# Exploring an antibody interface with the head-tail adaptor protein

Our target is the head-tail adaptor protein: MARLKEKHLPHRVDIVRLLGEGGEGELWSDPDTERPAYVEQKSRLVVDRRSTSSTSGQEITSTMFVVLLPTDDVQPRSRVTVFKGTPRERTAEVIDSAWFDYNARTPNHVELYLA

We start from this antibody Fv, numbered sequentially along each chain: VH: QVQLQESGPGLVAPSQSLSITCTVSGFSLASSNINWVRQPPGKGLEWLGMIWFEGGTNYNSALKSRLSISKDNSKSQVFLKMNSLHTDDTARYYCARQTYLGLQYWGQGTTVTVSS VL: DIVLTQSPASLSASVGETVTITCRASGNIDDDLAWYQQKQGKSPQLLVYYASYLLDGVPSRFSGSGSGTQYSLKINSLQPDDFGSYYCQHEDYPSTFGGGTKLEIK

Backbone model:
Amino acid sequence: MARLKEKHLPHRVDIVRLLGEGGEGELWSDPDTERPAYVEQKSRLVVDRRSTSSTSGQEITSTMFVVLLPTDDVQPRSRVTVFKGTPRERTAEVIDSAWFDYNARTPNHVELYLA
Amino acid sequence: QVQLQESGPGLVAPSQSLSITCTVSGFSLASSNINWVRQPPGKGLEWLGMIWFEGGTNYNSALKSRLSISKDNSKSQVFLKMNSLHTDDTARYYCARQTYLGLQYWGQGTTVTVSS
Amino acid sequence: DIVLTQSPASLSASVGETVTITCRASGNIDDDLAWYQQKQGKSPQLLVYYASYLLDGVPSRFSGSGSGTQYSLKINSLQPDDFGSYYCQHEDYPSTFGGGTKLEIK
């Protein structure tokens, strides 16, 4: 199966994944650092998939679009740092994610919509 | 709406230098990779070079000694300079924004004629 | 550097015909090949990426195929809007375009 190539993913992001929620609080991964990505700043309406958000289930504006190589699940509320080490550095929550795998219409990849 | 627009001198004498400005809008130049491509009249596309979002550059191997690409993020401008012009440098010059899919957004191009 | 050789350099076809344009690479490019359409007097437009995937909005009568060093763009049931020039590109640093194929109405 074809997948996107790293040379087309010029940006680097850090990802901290939400692994679970329980009575003892939230469980977070160690940082997954310097991951190849394509990062685009643009606005689009996206359904908020975060379970603990005051806007959960509503359309809200996402301001950042991120494309990744296939990876472990990046569920809503996971945190992504973009443009690290620059004046434009920003950490944002994942509103929604889409996984494209074994699909004849696109190469394998992951799309993230950030708050 | 993503836009790129090239502005150049039109007519230039041989042995002189060419300077073309690509002015962009609708996206952040600071996070974007920009390519330069030219097309001589009646001929095909020729890749000239690119500038990476962080400022690094790559050039066409045959033209590398004559090319320089730079940018000013605060002005949303990318600059192409080519030294030691020949008449066969006559072409339409394009800037294009690279995405993870390829050269997805192109300017309309500007024609440069190199003639005495 | 990779050299891309397109063939044919030009061809004439009628509306409704199916045509195939080829792009041969001087070495393995592992499906990292794009196709562009350029209509007379206009800027190029991306059609196909990664050899076989259509950009959104490109009609399904276009298809890209190939692997290794041999790639093709096929246009089924030509429409008047399909006439123009077609270019393959291998995105690398340095990047390379094929020489082009001019598709003319018969």

Every structure and every shift in binding here is a computed prediction, unconfirmed by measurement.

## Heavy-chain p.Ser31Asn + p.Phe53Leu

We begin with a pair of heavy-chain changes. Ser31, in CDR-H1, makes a backbone hydrogen bond to target His11 and rests against target Phe83. Phe53, in CDR-H2, covers target Pro10 and His11.

The pair leaves predicted affinity about as it is, so we keep the starting design. Asn31 adds a hydrogen bond to target Gln41, while the smaller Leu53 loses His11. Perhaps gain and loss cancel, or perhaps neither matters much.

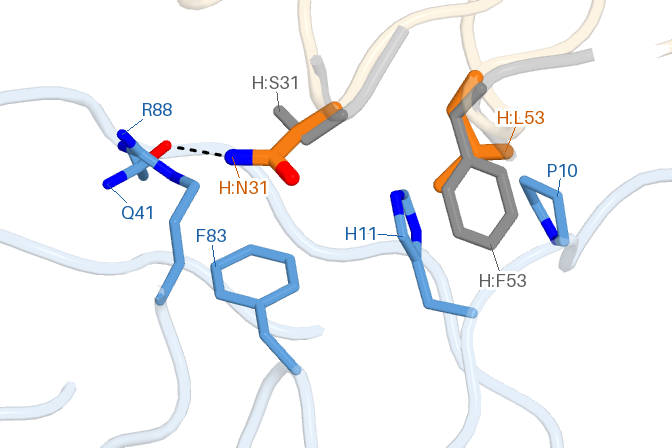
Heavy-chain p.Ser31Asn + p.Phe53Leu, with old side chains in gray, new ones in orange, and target Pro10, His11, Gln41 and Phe83 in blue. In every panel, a dashed line is a polar contact in that particular model; some don't hold up in repeat predictions, and the text doesn't count them.

## Heavy-chain p.Ser31Lys

Now the same serine, beside target His11 and Phe83, becomes a long, positively charged lysine.

After this change, predicted affinity is far lower, and we set it aside. The variant cannot be placed reliably on the target, so we have no new contacts to read. Repulsion from nearby target Arg88 is one possible cause.

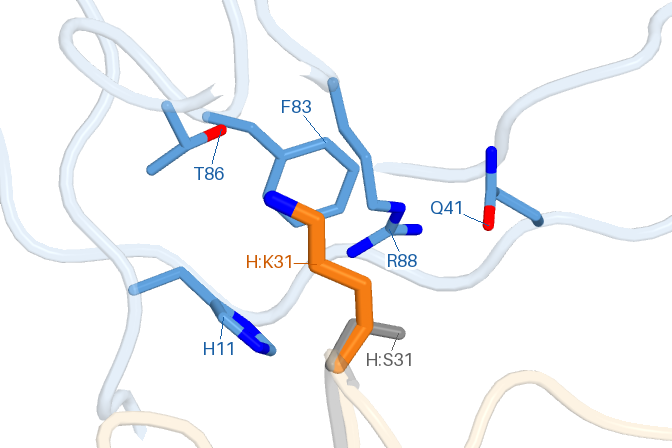
Heavy-chain p.Ser31Lys laid onto the earlier design's pose, near target His11, Phe83 and Arg88.

## Heavy-chain p.Ser31Asn

What about asparagine alone, in place of the serine that meets target His11 and Phe83?

The binder is expected to engage the target much as before, so serine stays. Asn31 preserves both contacts and adds a hydrogen bond to target Arg88. Such a bond may be worth little more than the bonds to water it replaces.

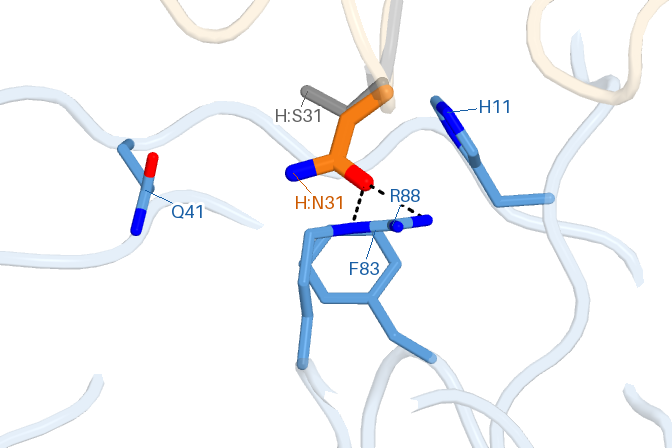
Heavy-chain p.Ser31Asn with target His11, Gln41, Phe83 and Arg88.

## Light-chain p.Asp92Asn

Over in CDR-L3, Asp92 only grazes target Lys7. Asparagine keeps its shape and removes its charge.

This change probably impairs binding, the prediction says, and we keep aspartate. Yet Asn92 hydrogen-bonds to Lys7, and light-chain Tyr49 gains a hydrogen bond to target Thr106. Attraction between opposite charges acts even without close contact, and here it may outweigh those new bonds.

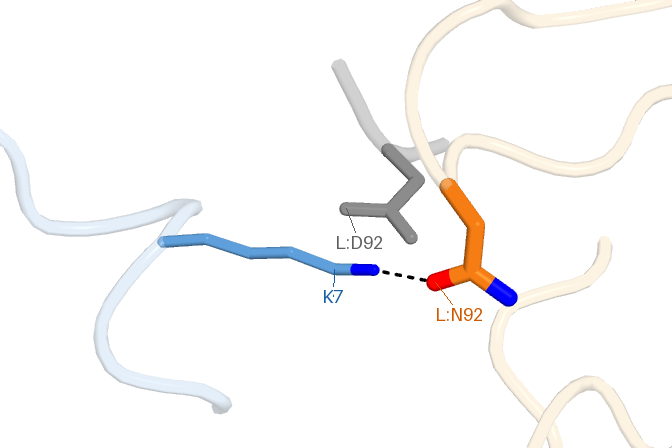
Light-chain p.Asp92Asn beside target Lys7.

## Heavy-chain p.Tyr100Glu

In CDR-H3, Tyr100 lies against target Leu4, Tyr38, Phe65 and Val67. This variant puts glutamate there.

According to the prediction, the binder becomes far worse at holding the target, and we drop the change. No dependable bound arrangement emerges. The likely trouble is that we have taken an aromatic ring from a largely nonpolar patch and offered a charge that is costly to bury.

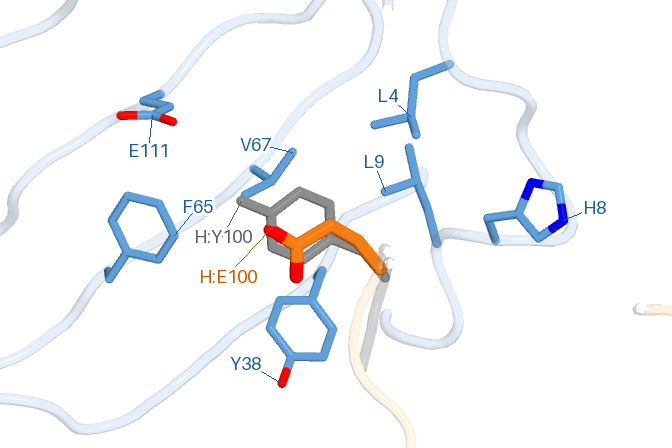
Heavy-chain p.Tyr100Glu among target Leu4, Tyr38, Phe65, Val67 and Glu111.

## Light-chain p.Tyr53Phe + p.Leu55Ala

Both these changes fall in CDR-L2. Tyr53 touches target Ala2 and the target loop from Ala104 to Pro107, while Leu55 has no lasting contact.

The binder with this pair is predicted to bind more avidly than the running best, so we carry both changes forward. Phe53 keeps most of the ring's contacts, trading target Ala104 for Tyr102, and Ala55 makes a backbone hydrogen bond to target Arg105.

Other contacts shift too. Light-chain Asp31 reaches target Ala2, and light-chain Asp32 gains a salt bridge to target Lys5 while losing its packing against target His8. Light-chain Tyr50 moves its hydrogen bond from the Lys5 backbone to His8, and heavy-chain Tyr100 loses target Leu4. Trimming the side chains may let CDR-L2 settle more comfortably, but we cannot credit either change alone.

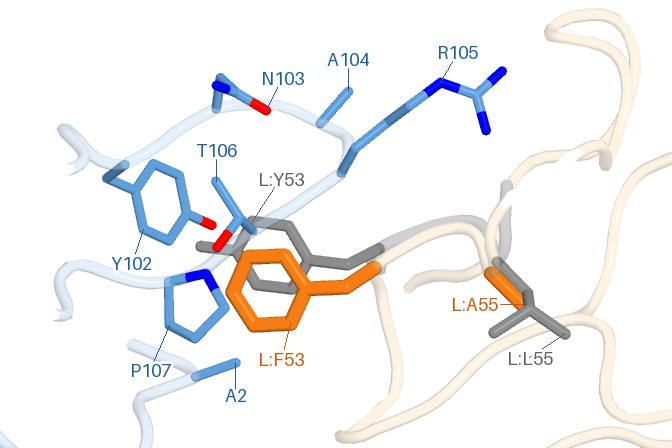
Light-chain p.Tyr53Phe + p.Leu55Ala with target Ala2 and Tyr102 through Pro107.

## Heavy-chain p.Tyr100Trp

We return to Tyr100, which now touches target Tyr38 and Val67, and make it tryptophan.

This improves predicted affinity, and Trp100 joins the running best. It retains those contacts, recovers target Leu4 and reaches target His109, although light-chain Tyr50 loses its hydrogen bond to target His8. Taken with the glutamate result, this suggests that the patch rewards a broad, mostly nonpolar surface.

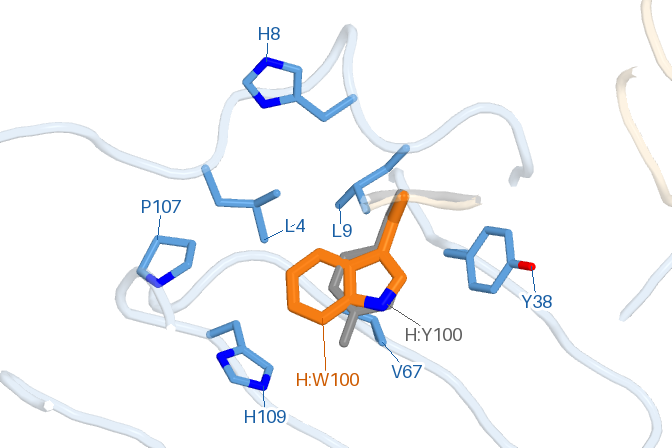
Heavy-chain p.Tyr100Trp among target Leu4, Tyr38, Val67 and His109.

## Light-chain p.Glu91Trp

In the running best, Glu91 of CDR-L3 has no consistent partner on the target. Here it becomes tryptophan.

After the change, computed affinity is higher, and we keep it. Trp91 leans on target His8 and makes a backbone hydrogen bond to target Lys7, contacts that glutamate had in the starting design. Light-chain Asp32 also nestles against Lys7. The large ring plausibly steadies the binder on this helical stretch.

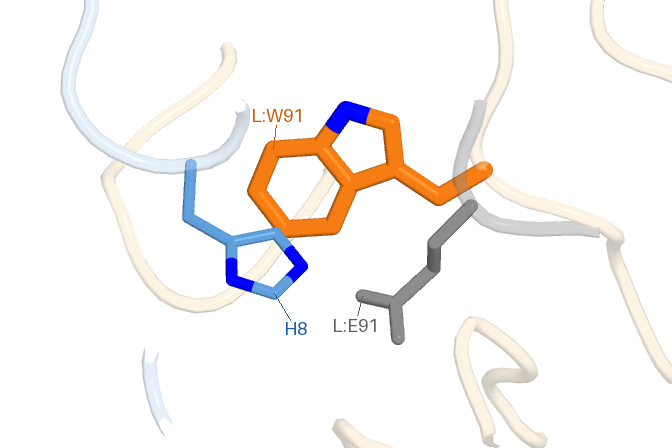
Light-chain p.Glu91Trp beside target His8.

## Heavy-chain p.Ser31Trp

Tryptophan now replaces Ser31, which still contacts target His11 and Phe83.

With this change, the binder is predicted to bind about as readily as before, so serine remains. Trp31 holds the old contacts and spreads onto target Thr86 and Arg88, to no clear benefit. There seems to be room here, which points to charge rather than size as the problem with lysine.

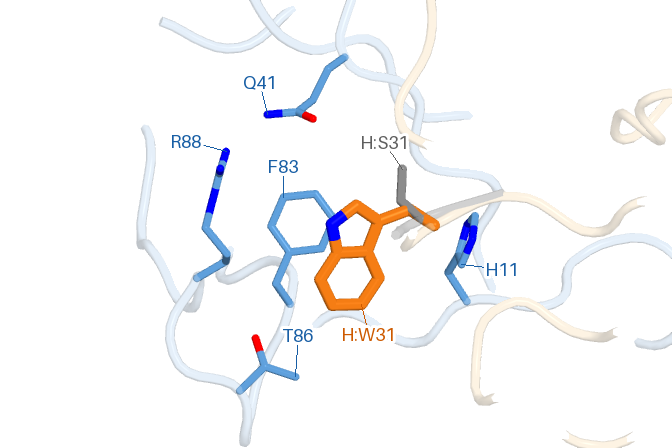
Heavy-chain p.Ser31Trp with target His11, Phe83, Thr86 and Arg88.

## Light-chain p.Trp91Arg

Next, arginine replaces Trp91, which sits against target His8 and has a backbone hydrogen bond to target Lys7.

Going by the prediction, this probably impairs binding, so tryptophan stays. Arg91 keeps both contacts and even hydrogen-bonds to His8. However, light-chain Asp32 loses its salt bridge to target Lys5, and its packing shifts from Lys7 to Lys5 and His8. Target Ala2 passes from light-chain Phe53 to light-chain Tyr50. A positive charge near the target's lysines may be upsetting their pairing with the binder's acids.

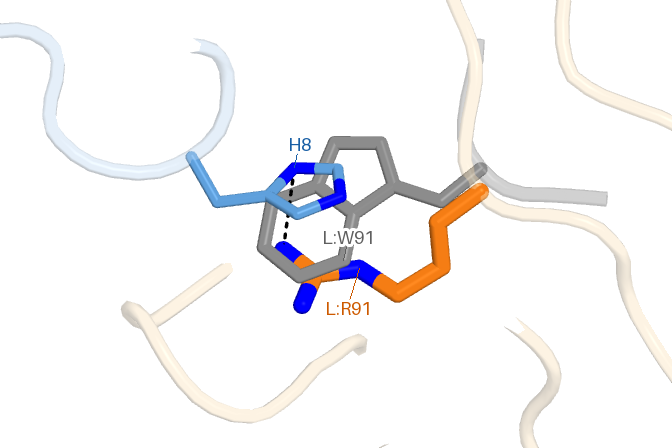
Light-chain p.Trp91Arg beside target His8.

## Light-chain p.Asp31Asn

In CDR-L1, Asp31 touches target Ala2 and hydrogen-bonds to its backbone. This variant substitutes the neutral amide.

According to the prediction, the binder is no better or worse at holding the target, and the running best stands. Asn31 still touches Ala2 but loses the hydrogen bond. This aspartate has no salt bridge, which may be why its charge is dispensable.

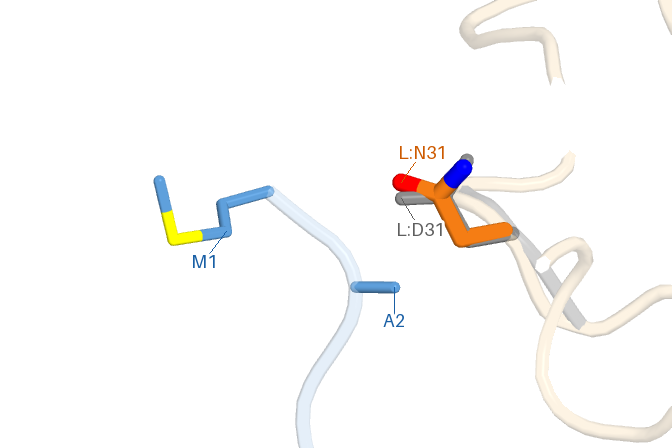
Light-chain p.Asp31Asn with target Met1 and Ala2.

## Heavy-chain p.Ser28Tyr

Ser28, in CDR-H1, just brushes target Gln41 and Arg88. Here it becomes the much larger tyrosine.

This variant is expected to bind about as avidly as the running best, and we do not carry it forward. Tyr28 lies against both residues and hydrogen-bonds to Arg88. The contacts alone do not explain why this brings no gain.

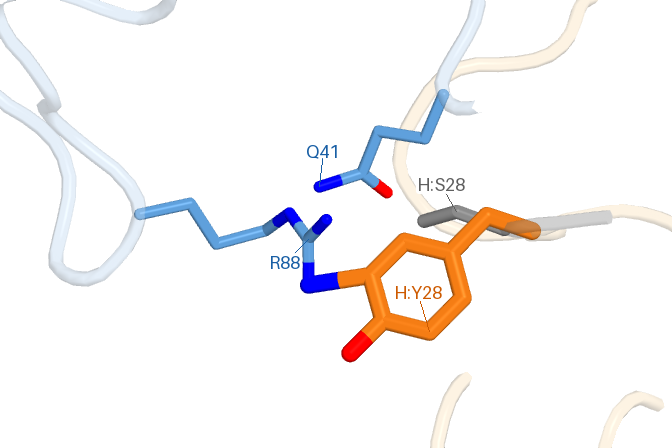
Heavy-chain p.Ser28Tyr with target Gln41 and Arg88.

## Heavy-chain p.Trp52Ile + light-chain p.Ala55Asp

Now both chains change. Heavy-chain Trp52, in CDR-H2, has only a glancing contact with target Pro10, and light-chain Ala55 has its backbone hydrogen bond to target Arg105.

Together the changes weaken predicted affinity, and we keep neither. Ile52 makes no persistent contact, while Asp55 loses the hydrogen bond and scarcely reaches Arg105, despite their opposite charges. The cost could come from that lost bond, from removing a ring that supports CDR-H2, or from both.

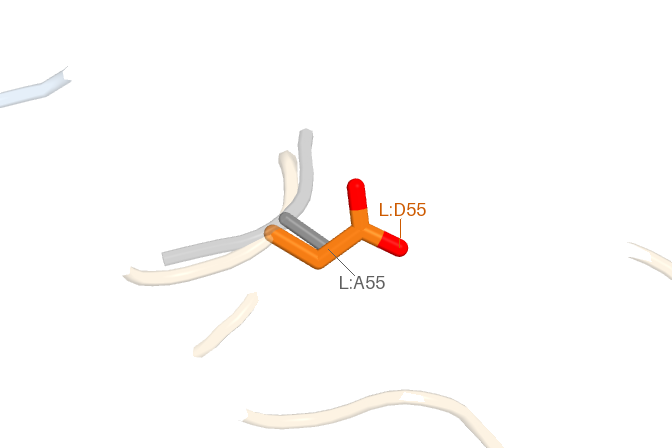
Light-chain p.Ala55Asp, with no target residue close enough to be drawn.

## Light-chain p.Asp32Tyr

Asp32, in CDR-L1, forms salt bridges with target Lys5 and Lys7, sits against Lys7 and hydrogen-bonds to target His8. What happens with tyrosine?

After this change, modelled affinity is far lower, so aspartate stays. Tyr32 touches all these residues and hydrogen-bonds to Lys5, but the salt bridges are gone. Light-chain Asp30 and Trp91 lose their backbone hydrogen bonds to the lysines, and light-chain Phe53 loses target Ala2. The ring apparently cannot replace the charge, and its bulk may displace its neighbors.

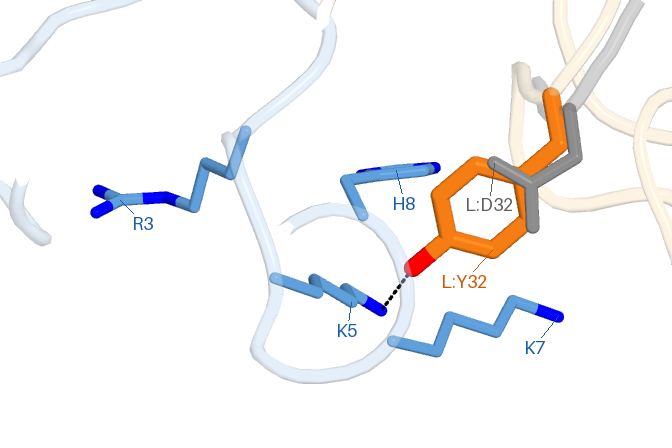
Light-chain p.Asp32Tyr with target Arg3, Lys5, Lys7 and His8.

## Light-chain p.Tyr50Gln

Tyr50, in CDR-L2, rests against target Leu4, His8 and Pro107. This variant gives it a flexible, polar glutamine side chain.

The binder is now predicted to bind less readily, and we retain tyrosine. Gln50 keeps only the His8 contact. The ring's value probably lies in spanning the target's N-terminal segment and its Pro107 loop.

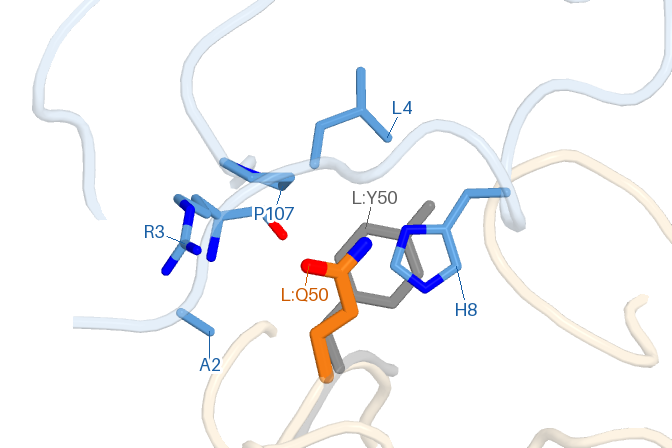
Light-chain p.Tyr50Gln with target Leu4, His8 and Pro107.

## Light-chain p.Leu54Gln

Further along CDR-L2, Leu54 lies against target Arg105, and here it becomes glutamine.

By the prediction, this probably makes no real difference to binding, so leucine stays. Gln54 exchanges the packing for a hydrogen bond to Arg105. Arginine offers both a hydrocarbon stem and a polar tip, so either kind of partner may serve.

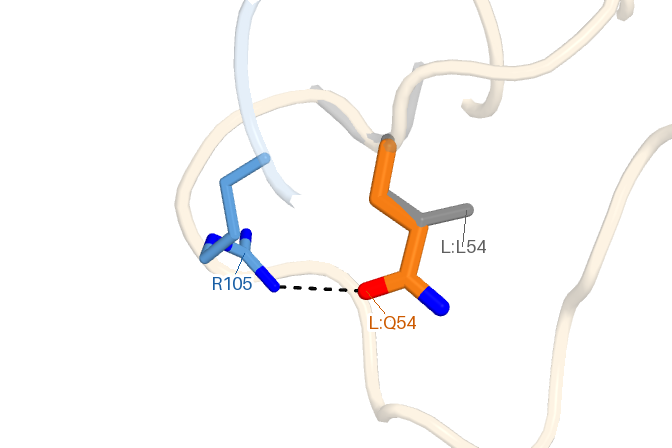
Light-chain p.Leu54Gln beside target Arg105.

## Heavy-chain p.Tyr100Trp + light-chain p.Tyr53Phe + p.Leu55Ala + p.Glu91Trp

These changes make up our best design overall, which has a confidently modelled interface and is predicted to bind far better than the start.

Here is its sequence: VH: QVQLQESGPGLVAPSQSLSITCTVSGFSLASSNINWVRQPPGKGLEWLGMIWFEGGTNYNSALKSRLSISKDNSKSQVFLKMNSLHTDDTARYYCARQTWLGLQYWGQGTTVTVSS VL: DIVLTQSPASLSASVGETVTITCRASGNIDDDLAWYQQKQGKSPQLLVYYASFLADGVPSRFSGSGSGTQYSLKINSLQPDDFGSYYCQHWDYPSTFGGGTKLEIK

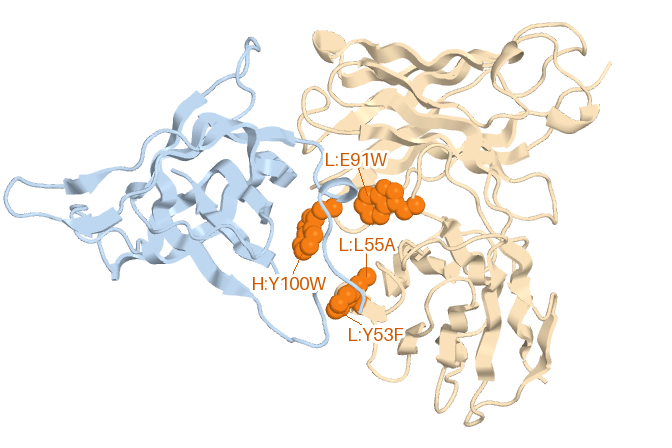
The whole final complex, with the target in pale blue, the binder in pale orange and the side chains that differ from the start as orange spheres.

So what does this target want? First, the predictions favor aromatic rings in particular places: heavy-chain Trp100 on the patch around target Tyr38 and Val67, light-chain Trp91 against target His8, and light-chain Tyr50 across target Leu4, His8 and Pro107. Along the target's Arg105 loop, they favor light-chain Phe53 with a small Ala55, a gain seen only as a pair.

Second, they favor acids facing target Lys5 and Lys7, especially light-chain Asp32, but also light-chain Asp92, which forms a salt bridge with Lys7 in the finished design. Light-chain Asp30 pairs with Lys5 too, though no variant tests it.

They argue against losing the tested rings or acids, and against positive charge at heavy-chain 31 or light-chain 91. Heavy-chain 28 and light-chain 31 and 54 tolerate the changes tried, as heavy-chain 31 does the neutral ones, but extra contacts around target Arg88 bring no predicted gain. What the predictions reward is matching the chemistry, with rings on the nonpolar surfaces and negative charge beside the lysines.